# Nanobody recognition of a GFA family protein

The target is the GFA family glutathione-dependent formaldehyde-activating protein from Rhizobium etli.

Target sequence: MRRRSGSCLCGAVAYSVEGEPLRVGLCHCADCRKSSGSAFVFFAVWPRPAFSHTGQIATFAGRSFCPACGGRLFCLQEETVEIRLGSLDSPPTDLEPTYELWIKRREAWLRELPGAKQYAEDVN

Starting nanobody, numbered sequentially along the chain: EVKLVESGGGLVQPGGSLRLSCAASGSLSSLEAVGWYRQTPGKQRDLVADIFGDDLIYYGDSVKGRFTISRDNTKNTVYLQMNSLKPEDTAVYYCYGMSSDKKYYWGQGTQVTVSS

Here is the predicted structure of the unmutated complex.
């Protein structure tokens, strides 16, 4: 079973995920932009049993981060965890987005990803 | 409130096929994801297949190429076609739906037993 690990910049928080994600995406929504400081978020979703972490985290609006360095890492949900893939330890990843959310807010200089489904806002 | 009702489970020989159905009380379009988990006694539940949004489909490694998930919005039903069944596929299969707030709604479970 494939295992991937990630951590914040200072190393105080670390996590692992096992197996392949349910889905891989980009989100261009305003919350993702503000919470990351980036023009979009590159993320993937795993089942909760596939996920574990060490170190003290802080959480705002479901978004968990390292309180020491500010590293933005993951969102815990009832049955799933969403991982901010920029925090994986071994770039480049072998993960490729299959969809983009909130493309109505995508920067004009960014081109849509070939083969990825394009959603104006969230799915549904 | 979404209610899910499963049917189609049963006993089948190795190499056989079954089709599971999951009827929803509300519109399937109100759910961001629909799918199937399975539970073998003494093990963590295992994600079998998932449809996210319109047609973004995930299959667990152990079922890829053998199982097909689909949905029929006019019948408000999710299906799991299970081919080339193996004894290892024996489990209780649960249909689920996930709403936009990431809350899950579960069916009652249906037993699938693959045995000669």
């Amino acid at each position: 079973m494939r295992r991937r690990s990630g951590s914040c910049l200072c190393g105080a928080v670390a996590y692992s995920v096992e197996g392949e994600p349910l889905r891989v995406g980009l989100c261009h929504c305003a919350d993702c932009r503000k919470s990351s400081g980036s023009a979009f978020v590159f993320f993937a979703v795993w089942p909760r049993p596939a996920f574990s972490h060490t170190g003290q985290i802080a959480t705002f609006a479901g978004r968990s981060f390292c309180p020491a360095c500010g590293g933005r890492l993951f969102c815990l949900q009832e049955e799933t965890v969403e991982i901010r893939l920029g925090s994986l330890d071994s770039p480049p990843t072998d993960l490729e987005p299959t969809y983009e959310l909130w493309i109505k807010r995508r920067e004009a200089w960014l081109r849509e990803l070939p083969g990825a489904k394009q959603y104006a806002e969230d799915v549904n | 409130e979404v209610k899910l009702v499963e049917s189609g489970g049963g006993l089948v020989q190795p190499g056989g096929s079954l089709r599971l159905s999951c009827a929803a009380s509300g519109s399937l379009s109100s759910l961001e994801a629909v799918g199937w988990y399975r539970q073998t006694p003494g093990k963590q539940r295992d994600l079998v297949a998932d449809i996210f949004g319109d047609d973004l489909i995930y299959y667990g490694d152990s079922v890829k190429g053998r199982f097909t998930i689909s949905r029929d919005n006019t019948k408000n039903t999710v299906y799991l076609q299970m081919n080339s069944l193996k004894p290892e596929d024996t489990a209780v299969y649960y249909c689920y739906g996930m709403s936009s707030d990431k809350k899950y709604y579960w069916g009652q479970g249906t037993q699938v037993t693959v045995s000669s």

All structures and effects on binding described here are computed predictions, not measurements.

## Trial 1: Leu31Tyr, Phe52Asp, Asp55Gln

If Leu31Tyr, Phe52Asp and Asp55Gln were made, predicted binding would be severely compromised. In the parent, here the starting nanobody, Phe52 of CDR2 rests against target Arg23, Tyr99 and Val123. A small, charged aspartate seems a poor substitute for that ring, but the variant has no reliable pose in which to examine any of its changes.

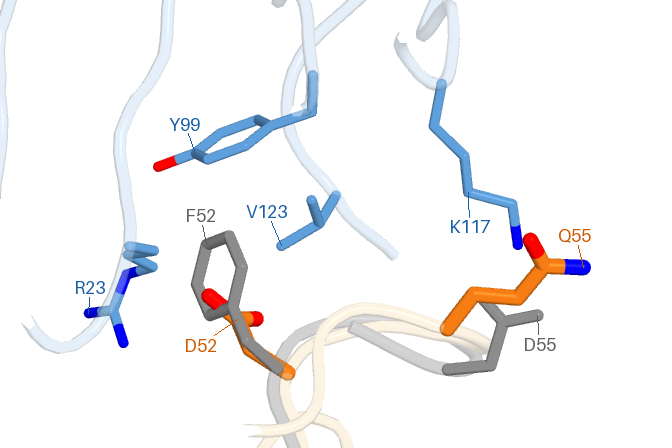
Phe52Asp and Asp55Gln overlaid on the parent's pose, with old side chains gray, new ones orange, and target Arg23, Tyr99, Lys117 and Val123 blue. These views use one predicted model apiece and draw its polar contacts as dashes; the description keeps to bonds found in a majority of the models.

## Trial 2: Met98Glu

Against the parent, the Met98Glu variant loses on predicted affinity. Met98 in CDR3 only grazes target Arg23, whereas glutamate forms a salt bridge with it. This contact does not explain the loss, although stripping water from a carboxylate can cost more than an ion pair repays.

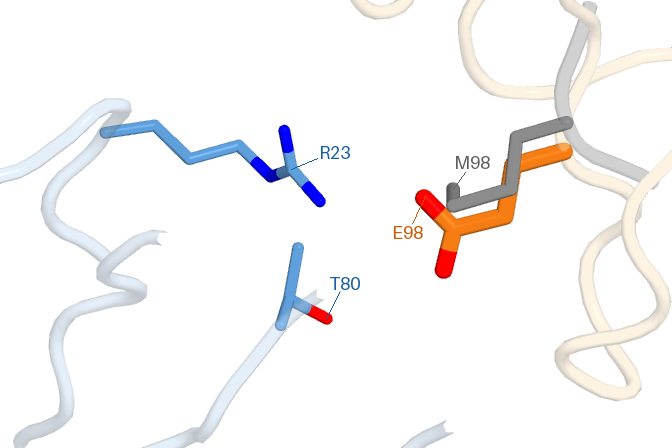
Met98Glu with target Arg23 and Thr80.

## Trial 3: Ser29Leu, Leu56Ile, Met98Glu

One would expect the Ser29Leu, Leu56Ile and Met98Glu variant to bind about as tightly as the parent. Binder Leu29 gains a backbone hydrogen bond to target Asn124, Ile56 preserves the packing against target Tyr99, and Glu98 again pairs with target Arg23. One or both companion changes apparently offset the glutamate's cost, but the parent stays.

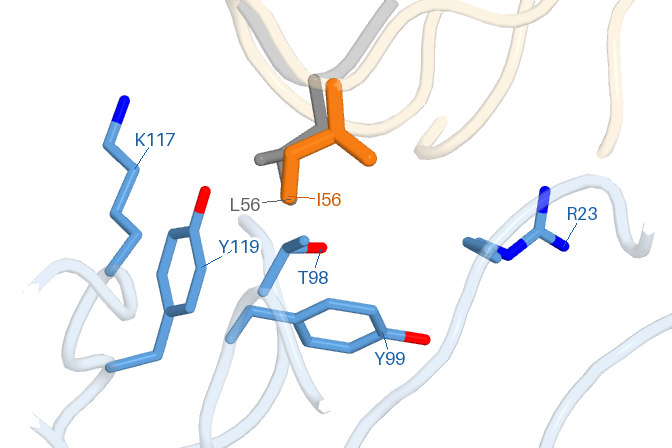
Leu56Ile with target Arg23, Tyr99 and Lys117.

## Trial 4: Asp50Asn, Gly53Ala, Lys103His

The computed affinity of the Asp50Asn, Gly53Ala and Lys103His variant comes out far behind the parent's. Asp50 in CDR2 forms a salt bridge with target Arg23, while binder Gly53 and Lys103 hardly reach the target. Losing the acid is a plausible cause, though no dependable pose emerges to support this.

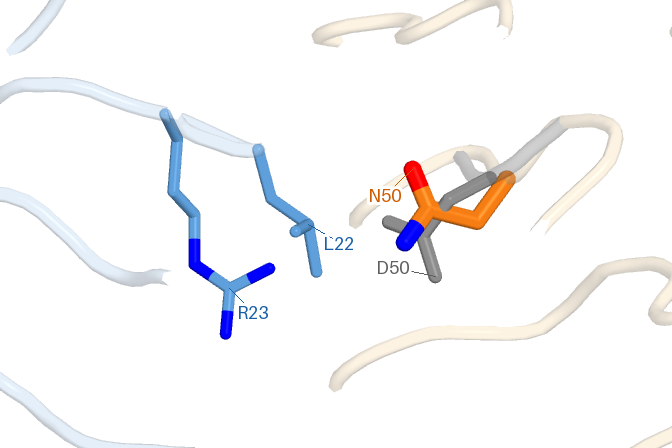
Asp50Asn overlaid on the parent's pose, with target Leu22 and Arg23.

## Trial 5: Ile57Thr

Predicted affinity after Ile57Thr stands roughly level with that of the parent, which is retained. Neither side chain at this CDR2 position makes a lasting target contact, which probably explains why a smaller, more polar residue is tolerated.

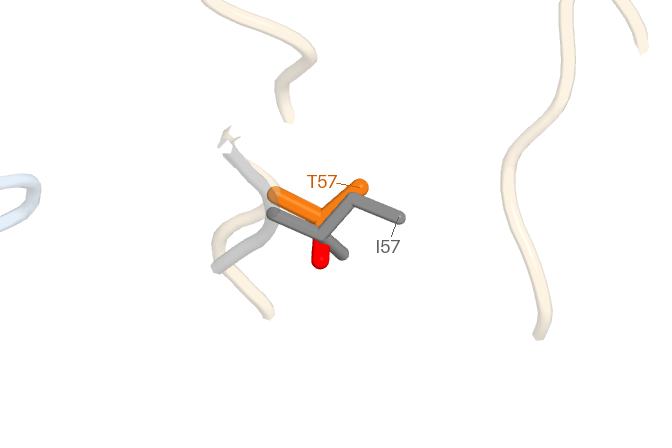
Ile57Thr, with no target residue near enough to draw.

## Trial 6: Gly53Asp, Asp54Gly, Tyr58Leu

With Gly53Asp, Asp54Gly and Tyr58Leu, modelled binding would be greatly weakened. The salt bridge to target Lys117 passes from binder position 54 to 53, and the new aspartate also hydrogen-bonds to target Tyr119. Binder Leu58 retains target Leu22 but loses Pro21, which the broader tyrosine reaches.

The nanobody also shifts. Its Tyr37 and Asp46 find new contacts, but Arg45 and Trp106 leave target Glu79, and Lys102 leaves target Gln77. The local gains seem too small to cover these losses.

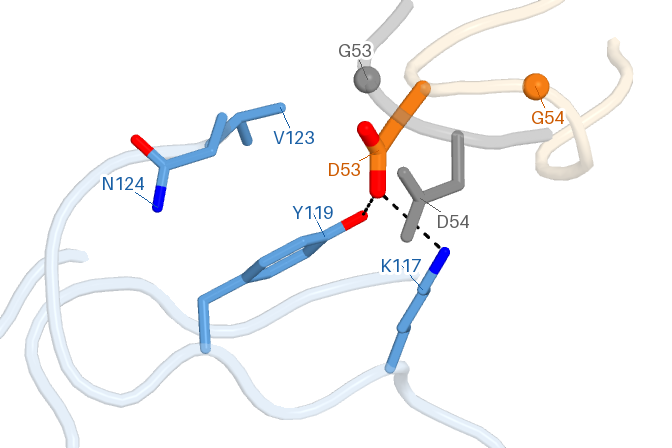
Gly53Asp and Asp54Gly with target Lys117, Tyr119 and Val123.

## Trial 7: Ser29Gly

The Ser29Gly variant essentially ties with the parent on computed affinity and is not kept. Serine and glycine at this CDR1 position both merely brush target Asn124, suggesting that the hydroxyl contributes little. A new contact between binder Leu56 and target Lys117 brings no evident benefit.

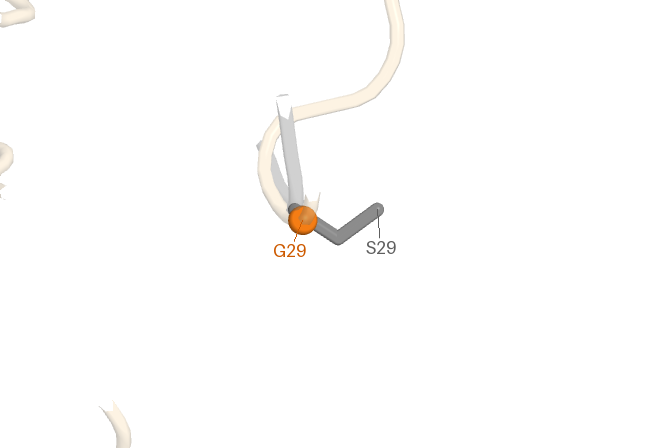
Ser29Gly, with no target residue within drawing range.

## Trial 8: Asp50Gln, Phe52Ile, Tyr104His

The Asp50Gln, Phe52Ile and Tyr104His variant is expected to bind far more weakly than the parent. It removes both a charge and an aromatic ring from around target Arg23, and shrinks the CDR3 ring that lies against target Glu79. Any of these could matter, and the variant cannot be placed with confidence.

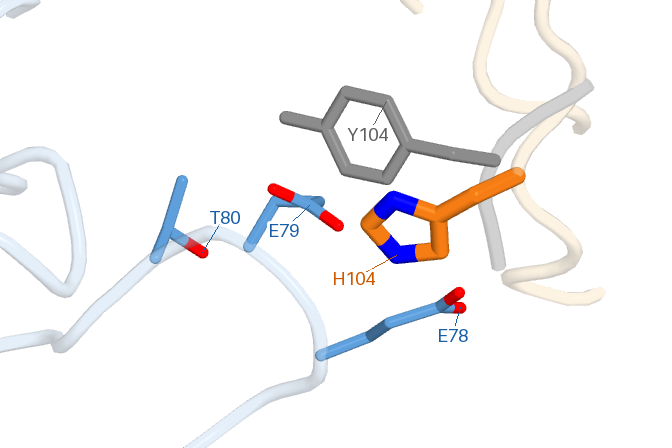
Tyr104His overlaid on the parent's pose, with target Glu78, Glu79 and Thr80.

## Trial 9: Phe52Leu, Asp55Glu, Lys102Tyr

Set against the parent, the Phe52Leu, Asp55Glu and Lys102Tyr variant comes out far behind in predicted affinity. Leucine keeps binder position 52 hydrophobic but lacks a flat face, glutamate lengthens an acid paired with target Lys117, and tyrosine replaces the lysine against target Gln77. Shape may matter as much as chemical class, but the pose is too uncertain to tell.

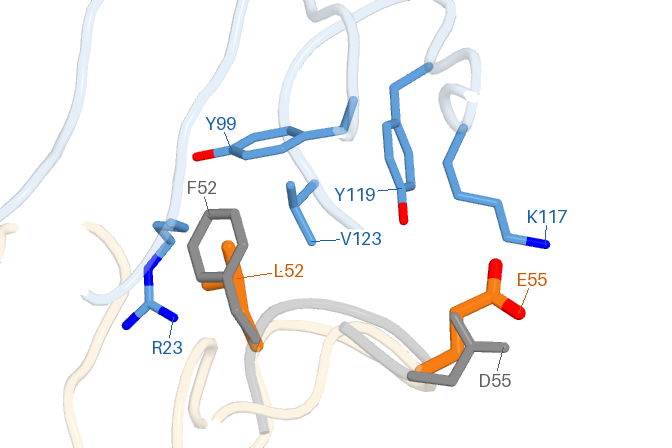
Phe52Leu and Asp55Glu with target Arg23, Tyr99, Lys117 and Val123.

## Trial 10: Asp55Gln, Leu56Ile, Met98Glu

Modelled affinity after Asp55Gln, Leu56Ile and Met98Glu stands above that of the parent, and all three changes are carried forward. Binder Gln55 lies against target Lys117 in place of the old salt bridge, Ile56 touches target Arg23 as well as Tyr99, and Glu98 pairs with that arginine. Binder Ser29 also gains a backbone hydrogen bond to target Asn124.

The charge at position 55 thus appears dispensable. Since Met98Glu alone is unfavorable, its effect may depend on the changes around it.

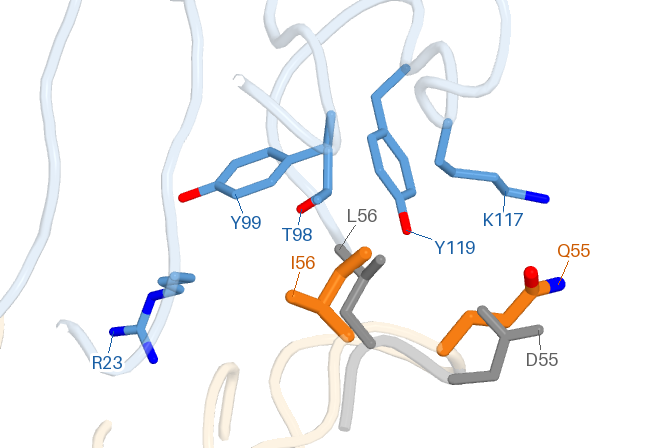
Leu56Ile and Asp55Gln with target Arg23, Tyr99 and Lys117.

## Trial 11: Asp50Glu, Lys102Leu, Tyr104Trp

If Asp50Glu, Lys102Leu and Tyr104Trp were introduced, predicted binding would suffer badly. Binder Glu50 keeps the salt bridge to target Arg23, but Leu102 cannot keep the one that lysine makes with target Glu82. Binder Trp104 spreads across target Glu78, Glu79 and Thr80 while losing the backbone hydrogen bond to Glu78. Either the lost polar contacts or the longer acid could be responsible.

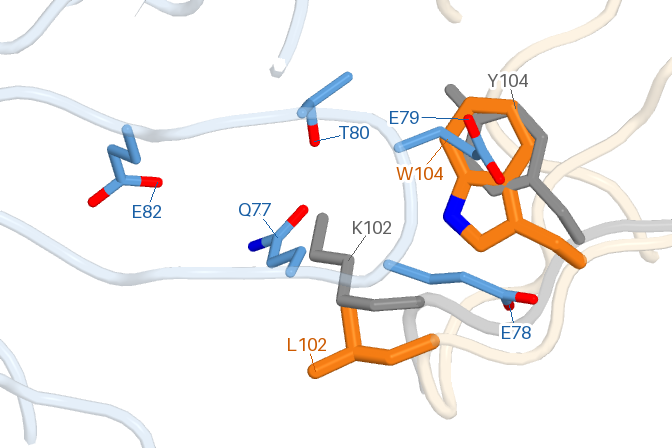
Tyr104Trp and Lys102Leu with target Gln77, Glu78, Glu79, Thr80 and Glu82.

## Trial 12: Tyr104Trp

Against the parent, Tyr104Trp alone wins on predicted affinity and is adopted. Like tyrosine, tryptophan makes the backbone hydrogen bond to target Glu78 and rests on Glu79, where its larger ring may cover the surface better. The loss in trial 11 therefore probably involves Asp50Glu, Lys102Leu or both.

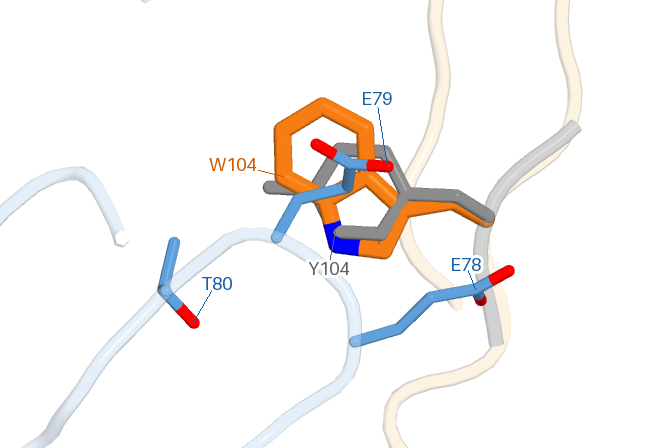
Tyr104Trp with target Glu78, Glu79 and Thr80.

## Trial 13: Ser30Tyr, Asp50Glu, Gln55Asn

One would expect the Ser30Tyr, Asp50Glu and Gln55Asn variant to bind much more weakly than the parent. Binder position 30 still scarcely meets target Asn124, the shorter Asn55 loses hold of target Lys117, and Glu50 still pairs with target Arg23. Another large loss involving Asp50Glu suggests that the length of this acid matters, although the change is not isolated.

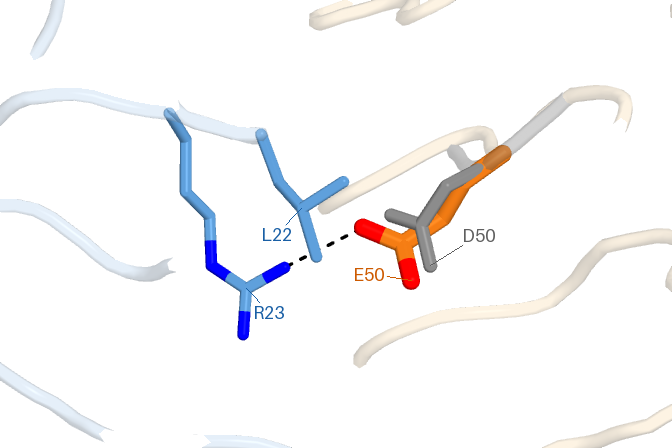
Asp50Glu with target Leu22 and Arg23.

## Trial 14: Ser29Leu

The computed affinity of the Ser29Leu variant comes out about even with the parent's, and the change is set aside. Both residues make a backbone hydrogen bond to target Asn124, an interaction that seems indifferent to the side chain at this position.

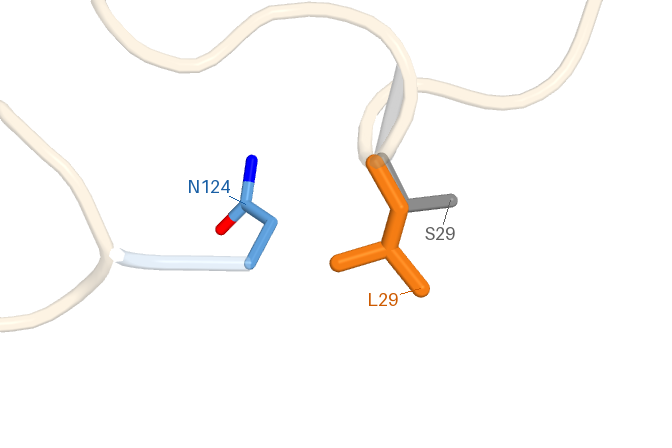
Ser29Leu with target Asn124.

## Trial 15: Leu31Trp, Asp54Ser, Ile56Phe

Predicted affinity after Leu31Trp, Asp54Ser and Ile56Phe stands far below that of the parent. In the parent, Leu31 has a backbone hydrogen bond to target Asn124, Asp54 only skims target Tyr119, and Ile56 sits against target Tyr99. The bulky new rings may crowd the interface, but without a trustworthy pose this is conjecture.

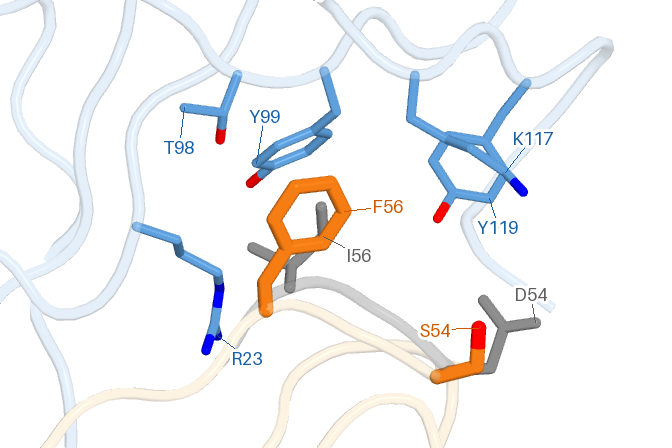
Ile56Phe and Asp54Ser with target Tyr99, Lys117 and Tyr119.

## Trial 16: Ser29Leu, Leu31Phe, Ile57Thr

With Ser29Leu, Leu31Phe and Ile57Thr, predicted binding would be improved, and this variant becomes the parent. Both CDR1 positions keep their backbone hydrogen bonds to target Asn124, binder Thr57 just reaches target Leu22, and binder Trp104 adds contact with target Thr80.

Ser29Leu and Ile57Thr are each about neutral in earlier trials, so the gain could arise from Leu31Phe or from the combination. The contacts do not settle which.

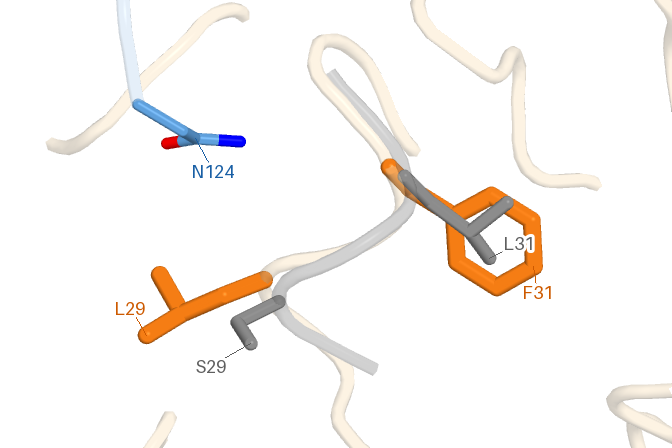
Ser29Leu and Leu31Phe with target Asn124.

## Trial 17: Ala33Ser, Phe52Gly, Ile56Val

Against the parent, the Ala33Ser, Phe52Gly and Ile56Val variant loses heavily on modelled affinity. Binder Ala33 is only marginally in touch with target Arg23, but glycine removes the whole ring that meets target Arg23, Tyr99 and Val123, and valine trims another partner of Tyr99. Lost packing is a likely cause, though no convincing pose is found.

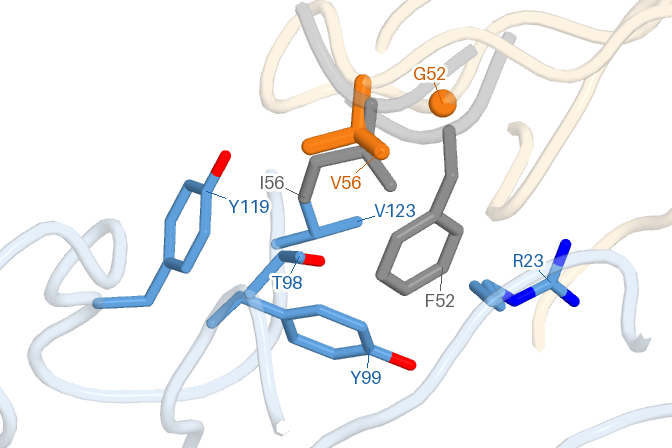
Phe52Gly and Ile56Val overlaid on the parent's pose, with target Arg23, Tyr99 and Val123.

## What the target wants from a binder

The best design overall comes from trial 16 and is predicted to bind far better than the starting nanobody. It carries Ser29Leu, Leu31Phe, Asp55Gln, Leu56Ile, Ile57Thr, Met98Glu and Tyr104Trp.

Final sequence: EVKLVESGGGLVQPGGSLRLSCAASGSLLSFEAVGWYRQTPGKQRDLVADIFGDQITYYGDSVKGRFTISRDNTKNTVYLQMNSLKPEDTAVYYCYGESSDKKWYWGQGTQVTVSS

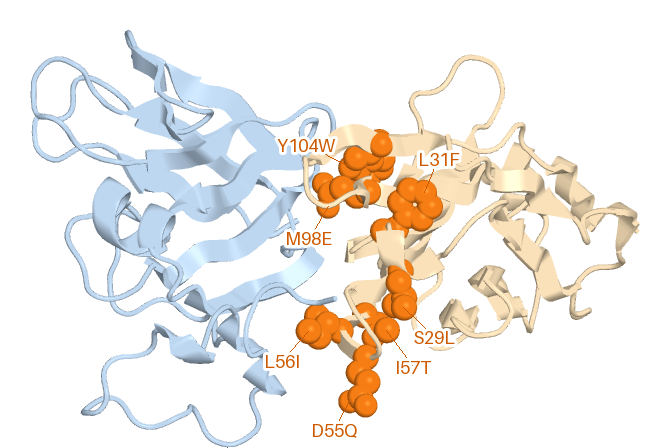
The final complex, with the target pale blue, the binder pale orange and side chains that differ from the start as orange spheres.

Around target Arg23, Tyr99 and Val123, the predictions favor a short acid at binder position 50, phenylalanine at 52 and a medium aliphatic residue at 56. Glutamate at 98, which engages target Arg23 and Thr80, is favored only as part of a combination with Gln55 and Ile56.

Along target Gln77 to Thr80, they favor binder Trp104, the only change that helps alone, flanked by the original Lys102, Arg45 and Trp106. Binder Leu47 and Tyr58 supply nonpolar surface for target Leu22. CDR1 holds target Asn124 through backbone hydrogen bonds at positions 29 and 31, and positions 29 and 57 tolerate the alternatives tried.

The predictions argue against replacing binder Asp50 or Phe52, even conservatively: every such variant fares far worse, though each carries other changes too. The same caution applies to tyrosine or tryptophan at 31 and to replacing Gly53. An added salt bridge is not in itself a predicted gain, especially when established contacts are lost elsewhere.